# Editing a minibinder against a ketosteroid isomerase-like protein

The target is a ketosteroid isomerase-like protein from Paraliobacillus.

Target sequence: MDKHIFFQQFNEALMKGDLSFILASVTDDVSWTMIGNDVIEGKDKLANVLGSMDHTMEYNVKLDHIIIQDLEAAVNGTIEVTTSLNELKTYGFCDIYLLNNKVDGKIKEIKSYVIQQ

Starting binder: RRRRRRRLRRRIRRIRRRLLALADPGDAELLDEFFDALENGKLSPMQLKIMYFFAANNPEARELMRELFRLIRELRRLDEEDSEDEDERRRRQ

Predicted starting complex, target first:
Amino acid sequence: MDKHIFFQQFNEALMKGDLSFILASVTDDVSWTMIGNDVIEGKDKLANVLGSMDHTMEYNVKLDHIIIQDLEAAVNGTIEVTTSLNELKTYGFCDIYLLNNKVDGKIKEIKSYVIQQ
Amino acid sequence: RRRRRRRLRRRIRRIRRRLLALADPGDAELLDEFFDALENGKLSPMQLKIMYFFAANNPEARELMRELFRLIRELRRLDEEDSEDEDERRRRQ
């Protein structure tokens, strides 16, 4: 699969909460670092904290750039959340990815940077 | 086992209340909804990223979030053990 299409599909899965696709796309020893915070290590721990999208809250994600070099990628964009009190909150993000292999590779590392805008 | 589950649930509730008290009032409703989603195994990856943002510049909030995830994982492990025991008991019948 073309890497650009893969990262588009992976980020669509993050938006939808498509846990099956997310878990199939990462290595067993995947690490997800929330910069400034902790690391979620391992596919089992990731599956344990994640689930399908909660529909009680409206949110939208806009992807701005998908930048790919060899085994690394950067995806940035914005997350807009509308609270149940009808307040809009906007967060900017940048996710850095490392693949384990050039061909049909899986995500071995994710580093996420998030800031409220 | 039942006593351990009640202790875990009480600690989770205490941590959630503390986290909400640390948050700006405008963020409290969003966080509360994310905590419910987390406990029900329905937290999306995008929601998870936002939850960590709330903790990023507050060392107390970071420690509380770390403990919250640990306790929820432990509670789910106990639920899995109960299901496994139930399945084994059923097979012996």

Every structure here, and every gain, loss or lack of change, is computed rather than measured.

## 1. Binder positions 30 and 76

Isoleucine in place of Leu30, with glutamate in place of Arg76, is predicted to be harmless. Ile30 keeps leucine's contact with target Met57 and also reaches Val81. Glu76 gives up arginine's hydrogen bonds to target Asn48, and binder Phe34 slips off target Met57. Either those hydrogen bonds contribute little or the changes offset each other. The starting design remains the running best.

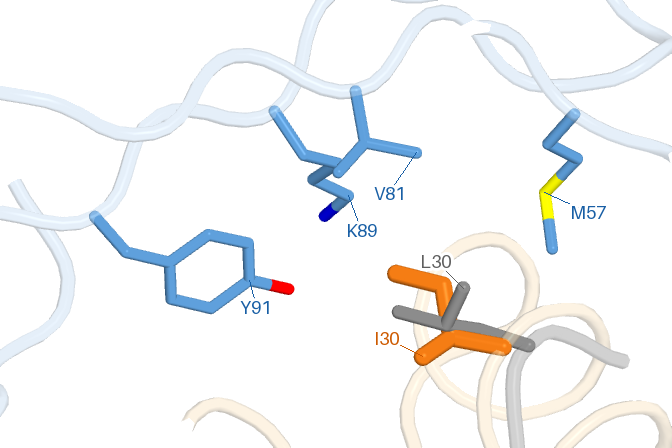
Isoleucine (orange) in place of binder Leu30 (gray), with target Met57, Val81, Lys89 and Tyr91 in blue. Here and below, any dashes link polar atoms that lie close in one sampled model; the discussion ignores those that don't recur across predictions.

## 2. Binder position 34

Leucine in place of Phe34 gives a predicted gain. Both side chains, on the binder's second helix, lie against target Met57, while neighboring binder Glu33 shifts from target Met57 to Thr83. A smaller aliphatic group may let this helix settle more comfortably than a rigid ring does. This variant becomes the running best.

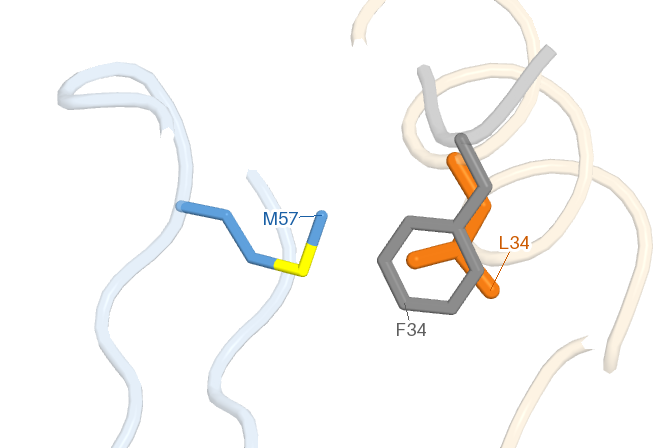
Leucine in place of binder Phe34, beside target Met57.

## 3. Binder positions 33 and 49

With tyrosine in place of Glu33 and valine in place of Lys49, the variant is a far poorer predicted binder. In the running best, Glu33 hydrogen-bonds to target Ser84, and Lys49, on the third helix, forms a salt bridge with target Asp95. Neither replacement can be placed reliably in the model. Short, uncharged valine cannot make that bridge, but either edit could be responsible, and both are dropped.

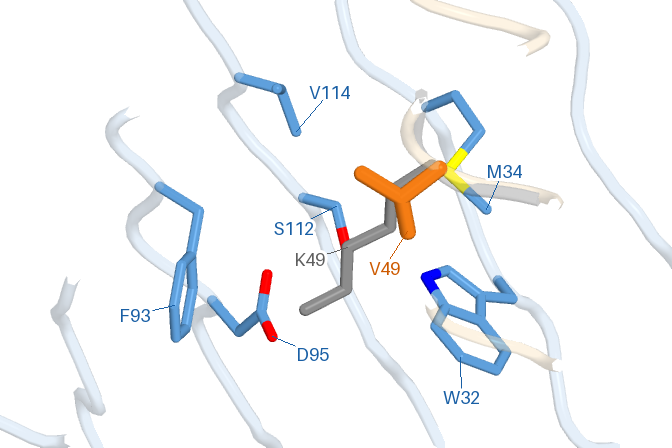
Valine in place of binder Lys49, with target Trp32, Met34, Asp95 and Val114.

## 4. Binder positions 49 and 58

Glutamine in place of Lys49 and serine in place of Asn58 bring a predicted loss. Gln49 fits against target Trp32, Met34 and Val114 and hydrogen-bonds to Ser112, but the salt bridge to Asp95 is gone. Binder position 58, in a loop, has no consistent target contact in either form, so the missing charge is the likelier cause. Neither edit is kept.

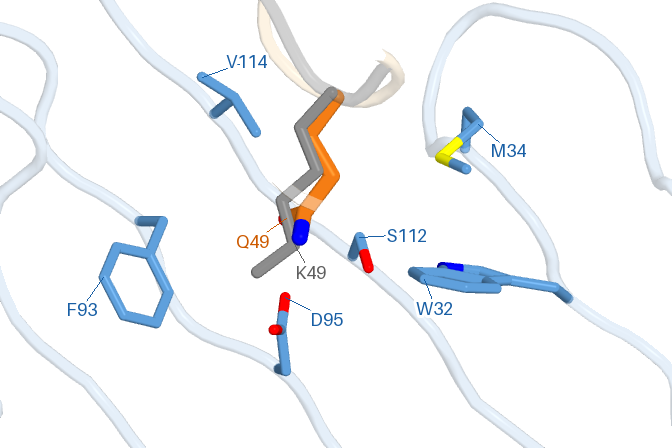
Glutamine in place of binder Lys49, with target Trp32, Met34, Asp95 and Ser112.

## 5. Binder positions 47 and 73

Leucine in place of Gln47, together with valine in place of Arg73, makes a better predicted binder. Gln47 rests against target Tyr59, whereas Leu47 spans both Tyr59 and Met57, a nonpolar surface that plausibly prefers a hydrocarbon to an amide. On the fourth helix, Val73 touches target Asn48 as arginine does. Binder Met46 also gains a backbone hydrogen bond with target Leu14. The credit cannot be divided, and both edits join the running best.

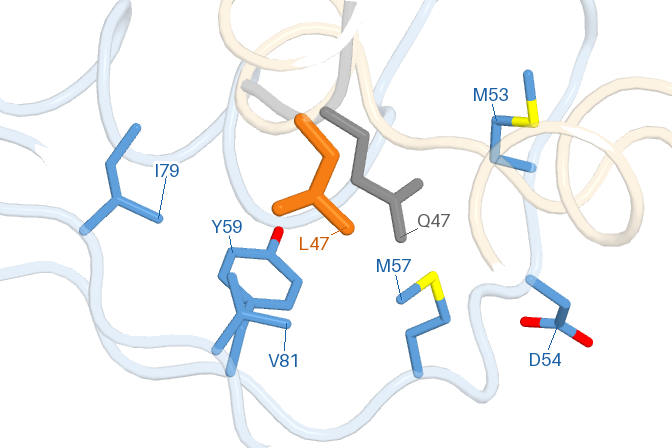
Leucine in place of binder Gln47, with target Met57, Tyr59, Ile79 and Val81.

## 6. Binder positions 49 and 56

Arginine in place of Lys49, with leucine in place of Ala56, is predicted to be harmful. Arg49 keeps the salt bridge to target Asp95 but trades Trp32, Met34 and Ser112 for Ile79 and Phe93. Leu56 draws closer than alanine to target Gly36 and Asn37. Positive charge alone may be insufficient at position 49, where lysine's slimmer tip could fit better, though Leu56 may share the blame. The running best stands.

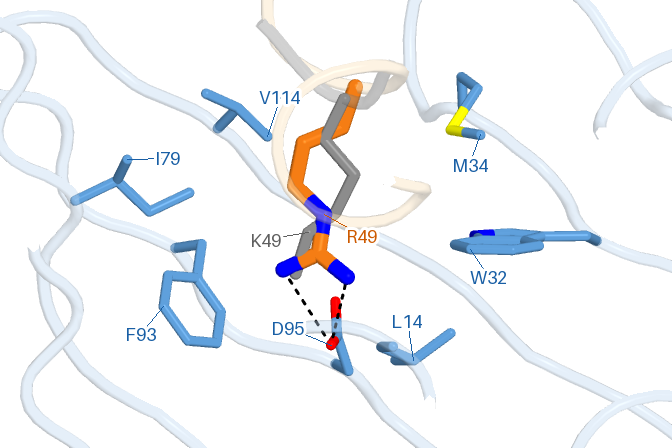
Arginine in place of binder Lys49, with target Trp32, Ile79, Phe93 and Asp95.

## 7. Binder position 57

Threonine in place of Asn57 leaves predicted binding about level. The asparagine, in a loop, only grazes target Gly36, and threonine finds no lasting partner. This side chain seems to contribute little to the interface, and the edit is not carried forward.

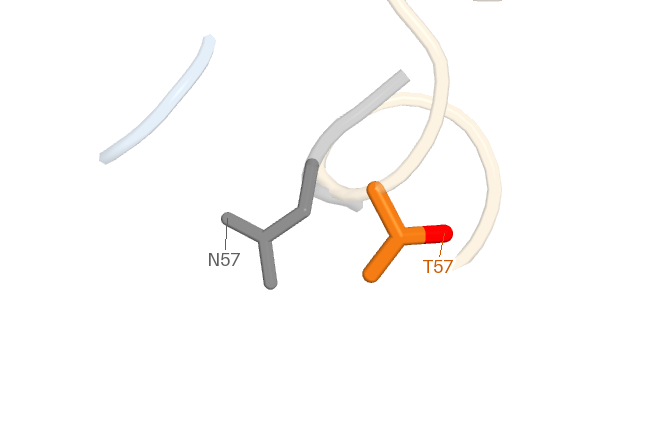
Threonine in place of binder Asn57, with the old binder overlaid on the new pose and no target residue near enough to draw.

## 8. Binder position 55

Leucine in place of Ala55 is predicted to be harmless. At the end of the third helix, either residue merely brushes target Asn37. Elsewhere, binder Phe54 gains contact with target Tyr91, while binder Met46 loses its backbone hydrogen bond. Extra hydrophobic bulk probably achieves little without a surface to bury it against. Ala55 stays.

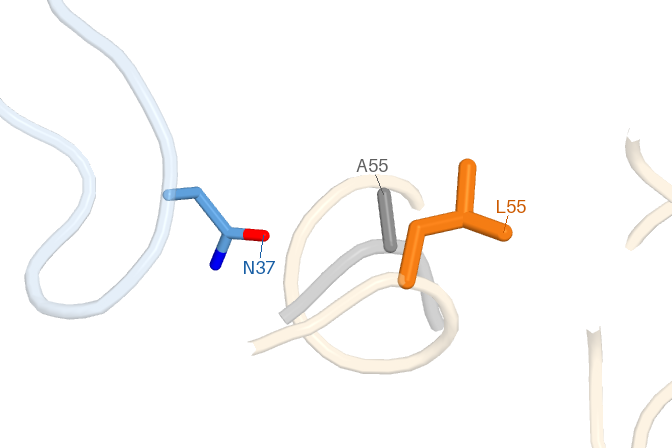
Leucine in place of binder Ala55, near target Asn37.

## 9. Binder positions 45 and 56

Arginine in place of Pro45 and glycine in place of Ala56 produce a large predicted loss. Pro45 begins the third helix, nestled among target Leu14, Trp32 and Leu50. Arg45 loses Trp32, though it adds a backbone hydrogen bond to Leu14, and Gly56 adds one to target Asn37. Compact proline suits both a helix start and nonpolar surroundings, so a long, charged replacement may be costly. Glycine may also loosen its loop. Both edits are discarded.

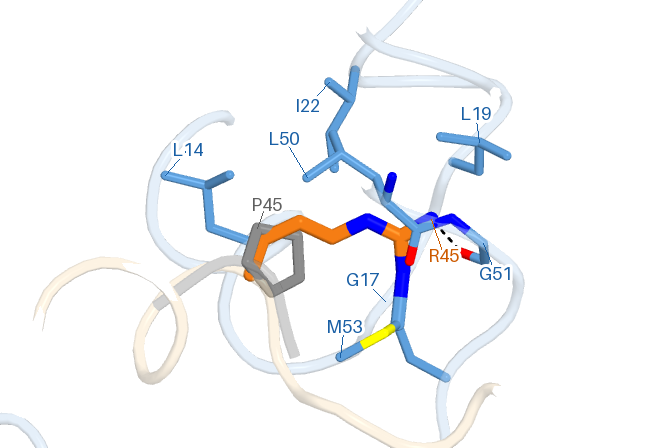
Arginine in place of binder Pro45, with target Leu14, Ile22 and Leu50.

## 10. Binder positions 43 and 47

Isoleucine in place of Leu43, with glutamine in place of Leu47, makes a poorer predicted binder. Loop position 43 stays at the fringe of the interface. Gln47 keeps target Tyr59 but lets go of Met57, and binder Met46 loses its backbone bond to target Leu14. This mirrors variant 5 and supports a preference for leucine at 47, although neither variant isolates it. The running best is unchanged.

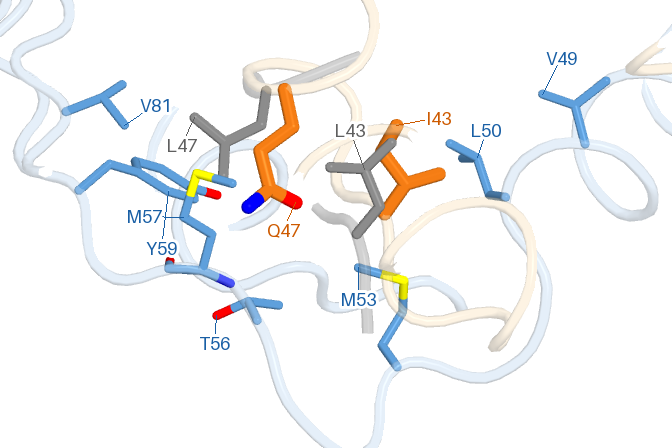
Glutamine in place of binder Leu47 and isoleucine in place of Leu43, with target Val49, Met53, Met57 and Tyr59.

## 11. Binder positions 50 and 53

Valine in place of both Ile50 and Phe53 has little predicted effect. Val50 retains target Ile79 and Tyr91. Val53 still meets target Tyr91 and Val114 but falls short of Ile115 and Gln116, suggesting that the ring's longer reach is dispensable. With no predicted advantage, neither edit is adopted.

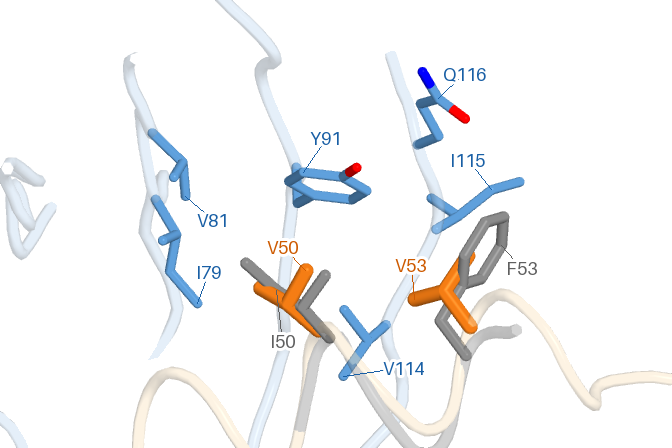
Valine in place of binder Phe53 and Ile50, with target Ile79, Tyr91, Val114, Ile115 and Gln116.

## 12. Binder position 43

Arginine in place of Leu43 is predicted to be very harmful. Leucine only skims target Met53, whereas arginine hydrogen-bonds to the target backbone at Asn48, Val49 and Leu50. Nearby, however, binder Pro45 loses target Trp32, and binder Met46 loses target Tyr59 and its backbone bond to Leu14. The new bonds may come at the price of unseating the start of the third helix. Leu43 is retained.

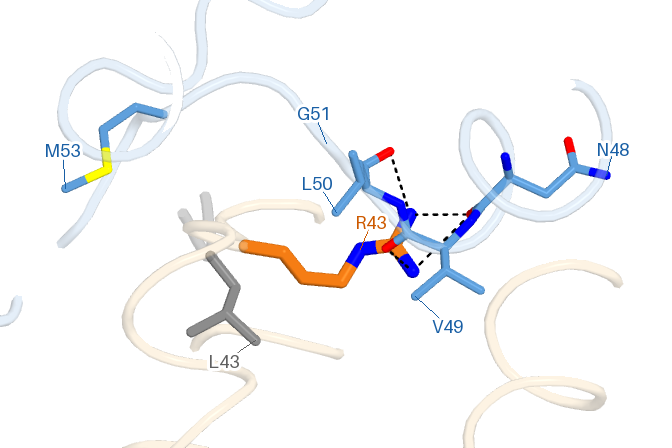
Arginine in place of binder Leu43, with target Asn48, Val49, Leu50 and Met53.

## 13. Binder positions 42 and 49

Valine in place of Lys42 and phenylalanine in place of Lys49 lead to a large predicted loss. Val42 gives up lysine's contact with target Asp54. Phe49 has the same target neighbors as Lys49, but sets a nonpolar ring against Asp95 instead of a salt bridge. Burying a carboxylate without a partner is usually expensive and is a plausible cause, though the edit at 42 may contribute. Both lysines stay.

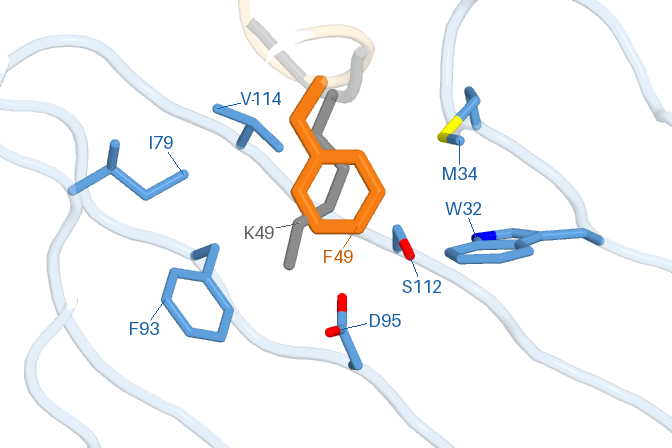
Phenylalanine in place of binder Lys49, with target Trp32, Met34, Asp95, Ser112 and Val114.

## 14. Binder position 34

Phenylalanine in place of Leu34 yields a much poorer predicted binder. Leucine leans on target Met57, but the restored ring holds no stable contact. Along the same helix, binder Gly26 loses its hydrogen bond to target Lys89, and binder Leu30 and Glu33 lose target Tyr91 and Thr83, respectively. As in variant 2, this position appears to influence how the whole second helix sits. The running best keeps Leu34.

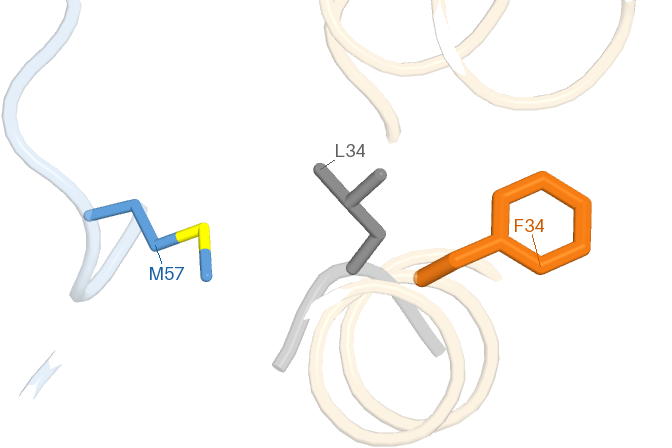
Phenylalanine in place of binder Leu34, with target Met57.

## 15. Binder position 54

Tyrosine in place of Phe54 is predicted to be neutral. Phenylalanine hardly reaches target Tyr91, while tyrosine lies against it and forms a hydrogen bond. Such a bond may simply replace one with water, leaving little net benefit. The edit is not kept.

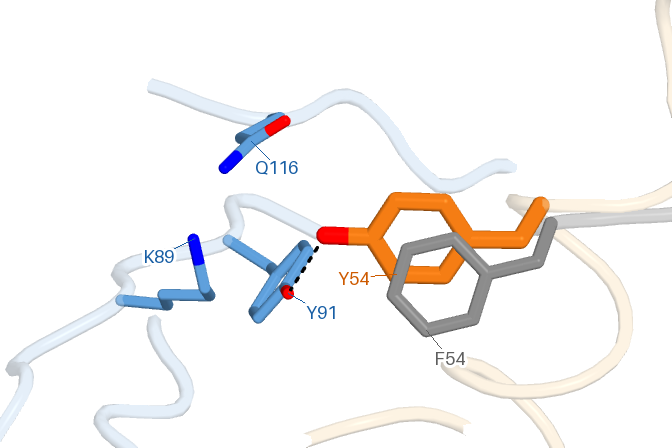
Tyrosine in place of binder Phe54, with target Lys89, Tyr91 and Gln116.

## 16. Binder positions 46 and 50

Leucine in place of Met46, with methionine in place of Ile50, causes a large predicted loss. Met46 extends among target Leu14, Met15, Tyr59, Val61, Ile79 and Phe93. Leu46 misses Tyr59 and Phe93 and lacks the backbone bond to Leu14. Met50 keeps isoleucine's partners and adds target Val81. The lost contacts suggest that the pocket around position 46 suits a long, unbranched chain, although crowding by Met50 cannot be excluded. Both edits are dropped.

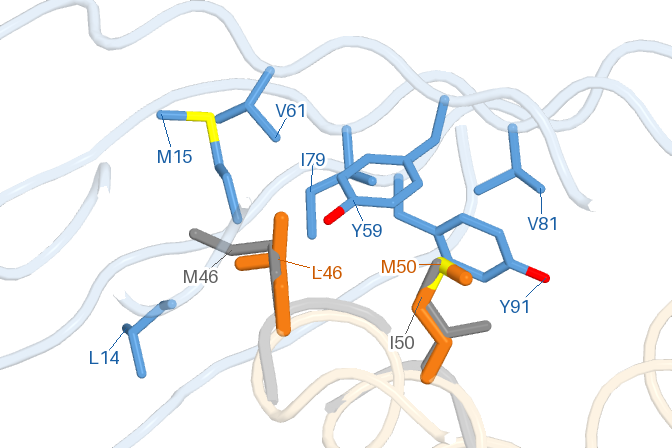
Leucine in place of binder Met46 and methionine in place of Ile50, with target Leu14, Tyr59, Ile79, Val81 and Tyr91.

## 17. Binder positions 44 and 56

Threonine in place of Ser44, with arginine in place of Ala56, is predicted to be helpful. Just ahead of the third helix, Thr44 preserves serine's hydrogen bond to target Tyr59 and adds close contact with Met15, Gly17, His55 and Tyr59 itself. Binder Pro45 and Met46 also pick up target Ile22 and Asn11. Arg56, like alanine, only grazes target Gly36 and Asn37, so threonine's extra methyl group is the likelier, though unproven, contributor. Both edits enter the running best.

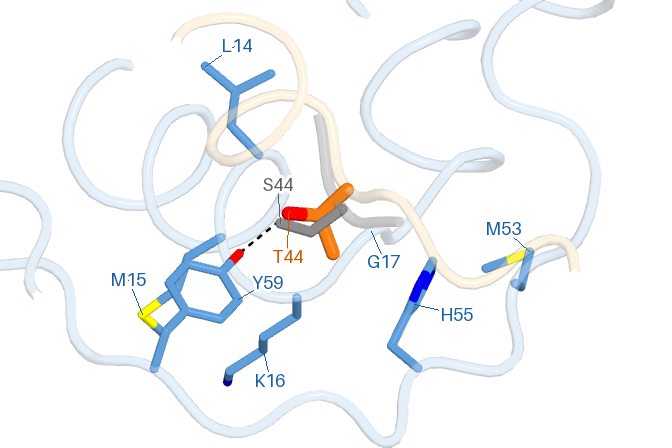
Threonine in place of binder Ser44, with target Met15, Gly17, His55 and Tyr59.

## 18. Binder position 50

Valine in place of Ile50 brings neither a predicted gain nor a loss. Both branched side chains touch target Ile79 and Tyr91. In agreement with variant 11, isoleucine's additional carbon seems to matter little. The running best keeps Ile50.

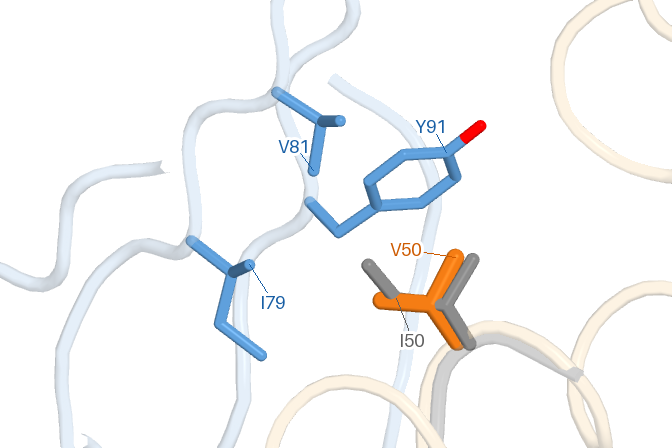
Valine in place of binder Ile50, with target Ile79, Val81 and Tyr91.

## The overall best design

Variant 17 is the overall best, and a far better predicted binder than the starting design. It carries leucine in place of Phe34 and Gln47, threonine in place of Ser44, arginine in place of Ala56 and valine in place of Arg73. Its interface is modelled with confidence.

Final binder: RRRRRRRLRRRIRRIRRRLLALADPGDAELLDELFDALENGKLTPMLLKIMYFFARNNPEARELMRELFRLIVELRRLDEEDSEDEDERRRRQ

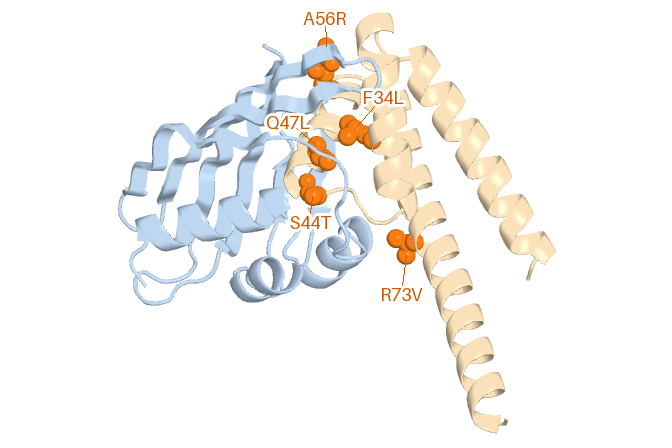
The final complex, with the target pale blue, the binder pale orange and the side chains that differ from the start as orange spheres.

## What this target wants from a binder

The predictions favor an interface centered on the binder's third helix. Pro45 and Met46 fill a hydrophobic region around target Leu14, Leu47 covers target Met57 and Tyr59, and Lys49 reaches past nonpolar residues to target Asp95. Just before the helix, threonine at 44 combines a hydrogen bond with close packing. These preferences are inferred from paired edits. The best isolated evidence is on the second helix, where leucine is favored over phenylalanine at 34 in both directions.

The predictions are more tolerant at binder positions 50 and 53, which accept valine, and are indifferent to the edits tried at 54, 55 and 57. They argue against arginine at 43 and, less directly, against arginine at 45, leucine at 46 and every replacement tried for Lys49, even one that keeps its charge. Added hydrogen bonds alone do not ensure a predicted gain, and the favored designs keep both the hydrophobic core of the interface and the lysine salt bridge in place.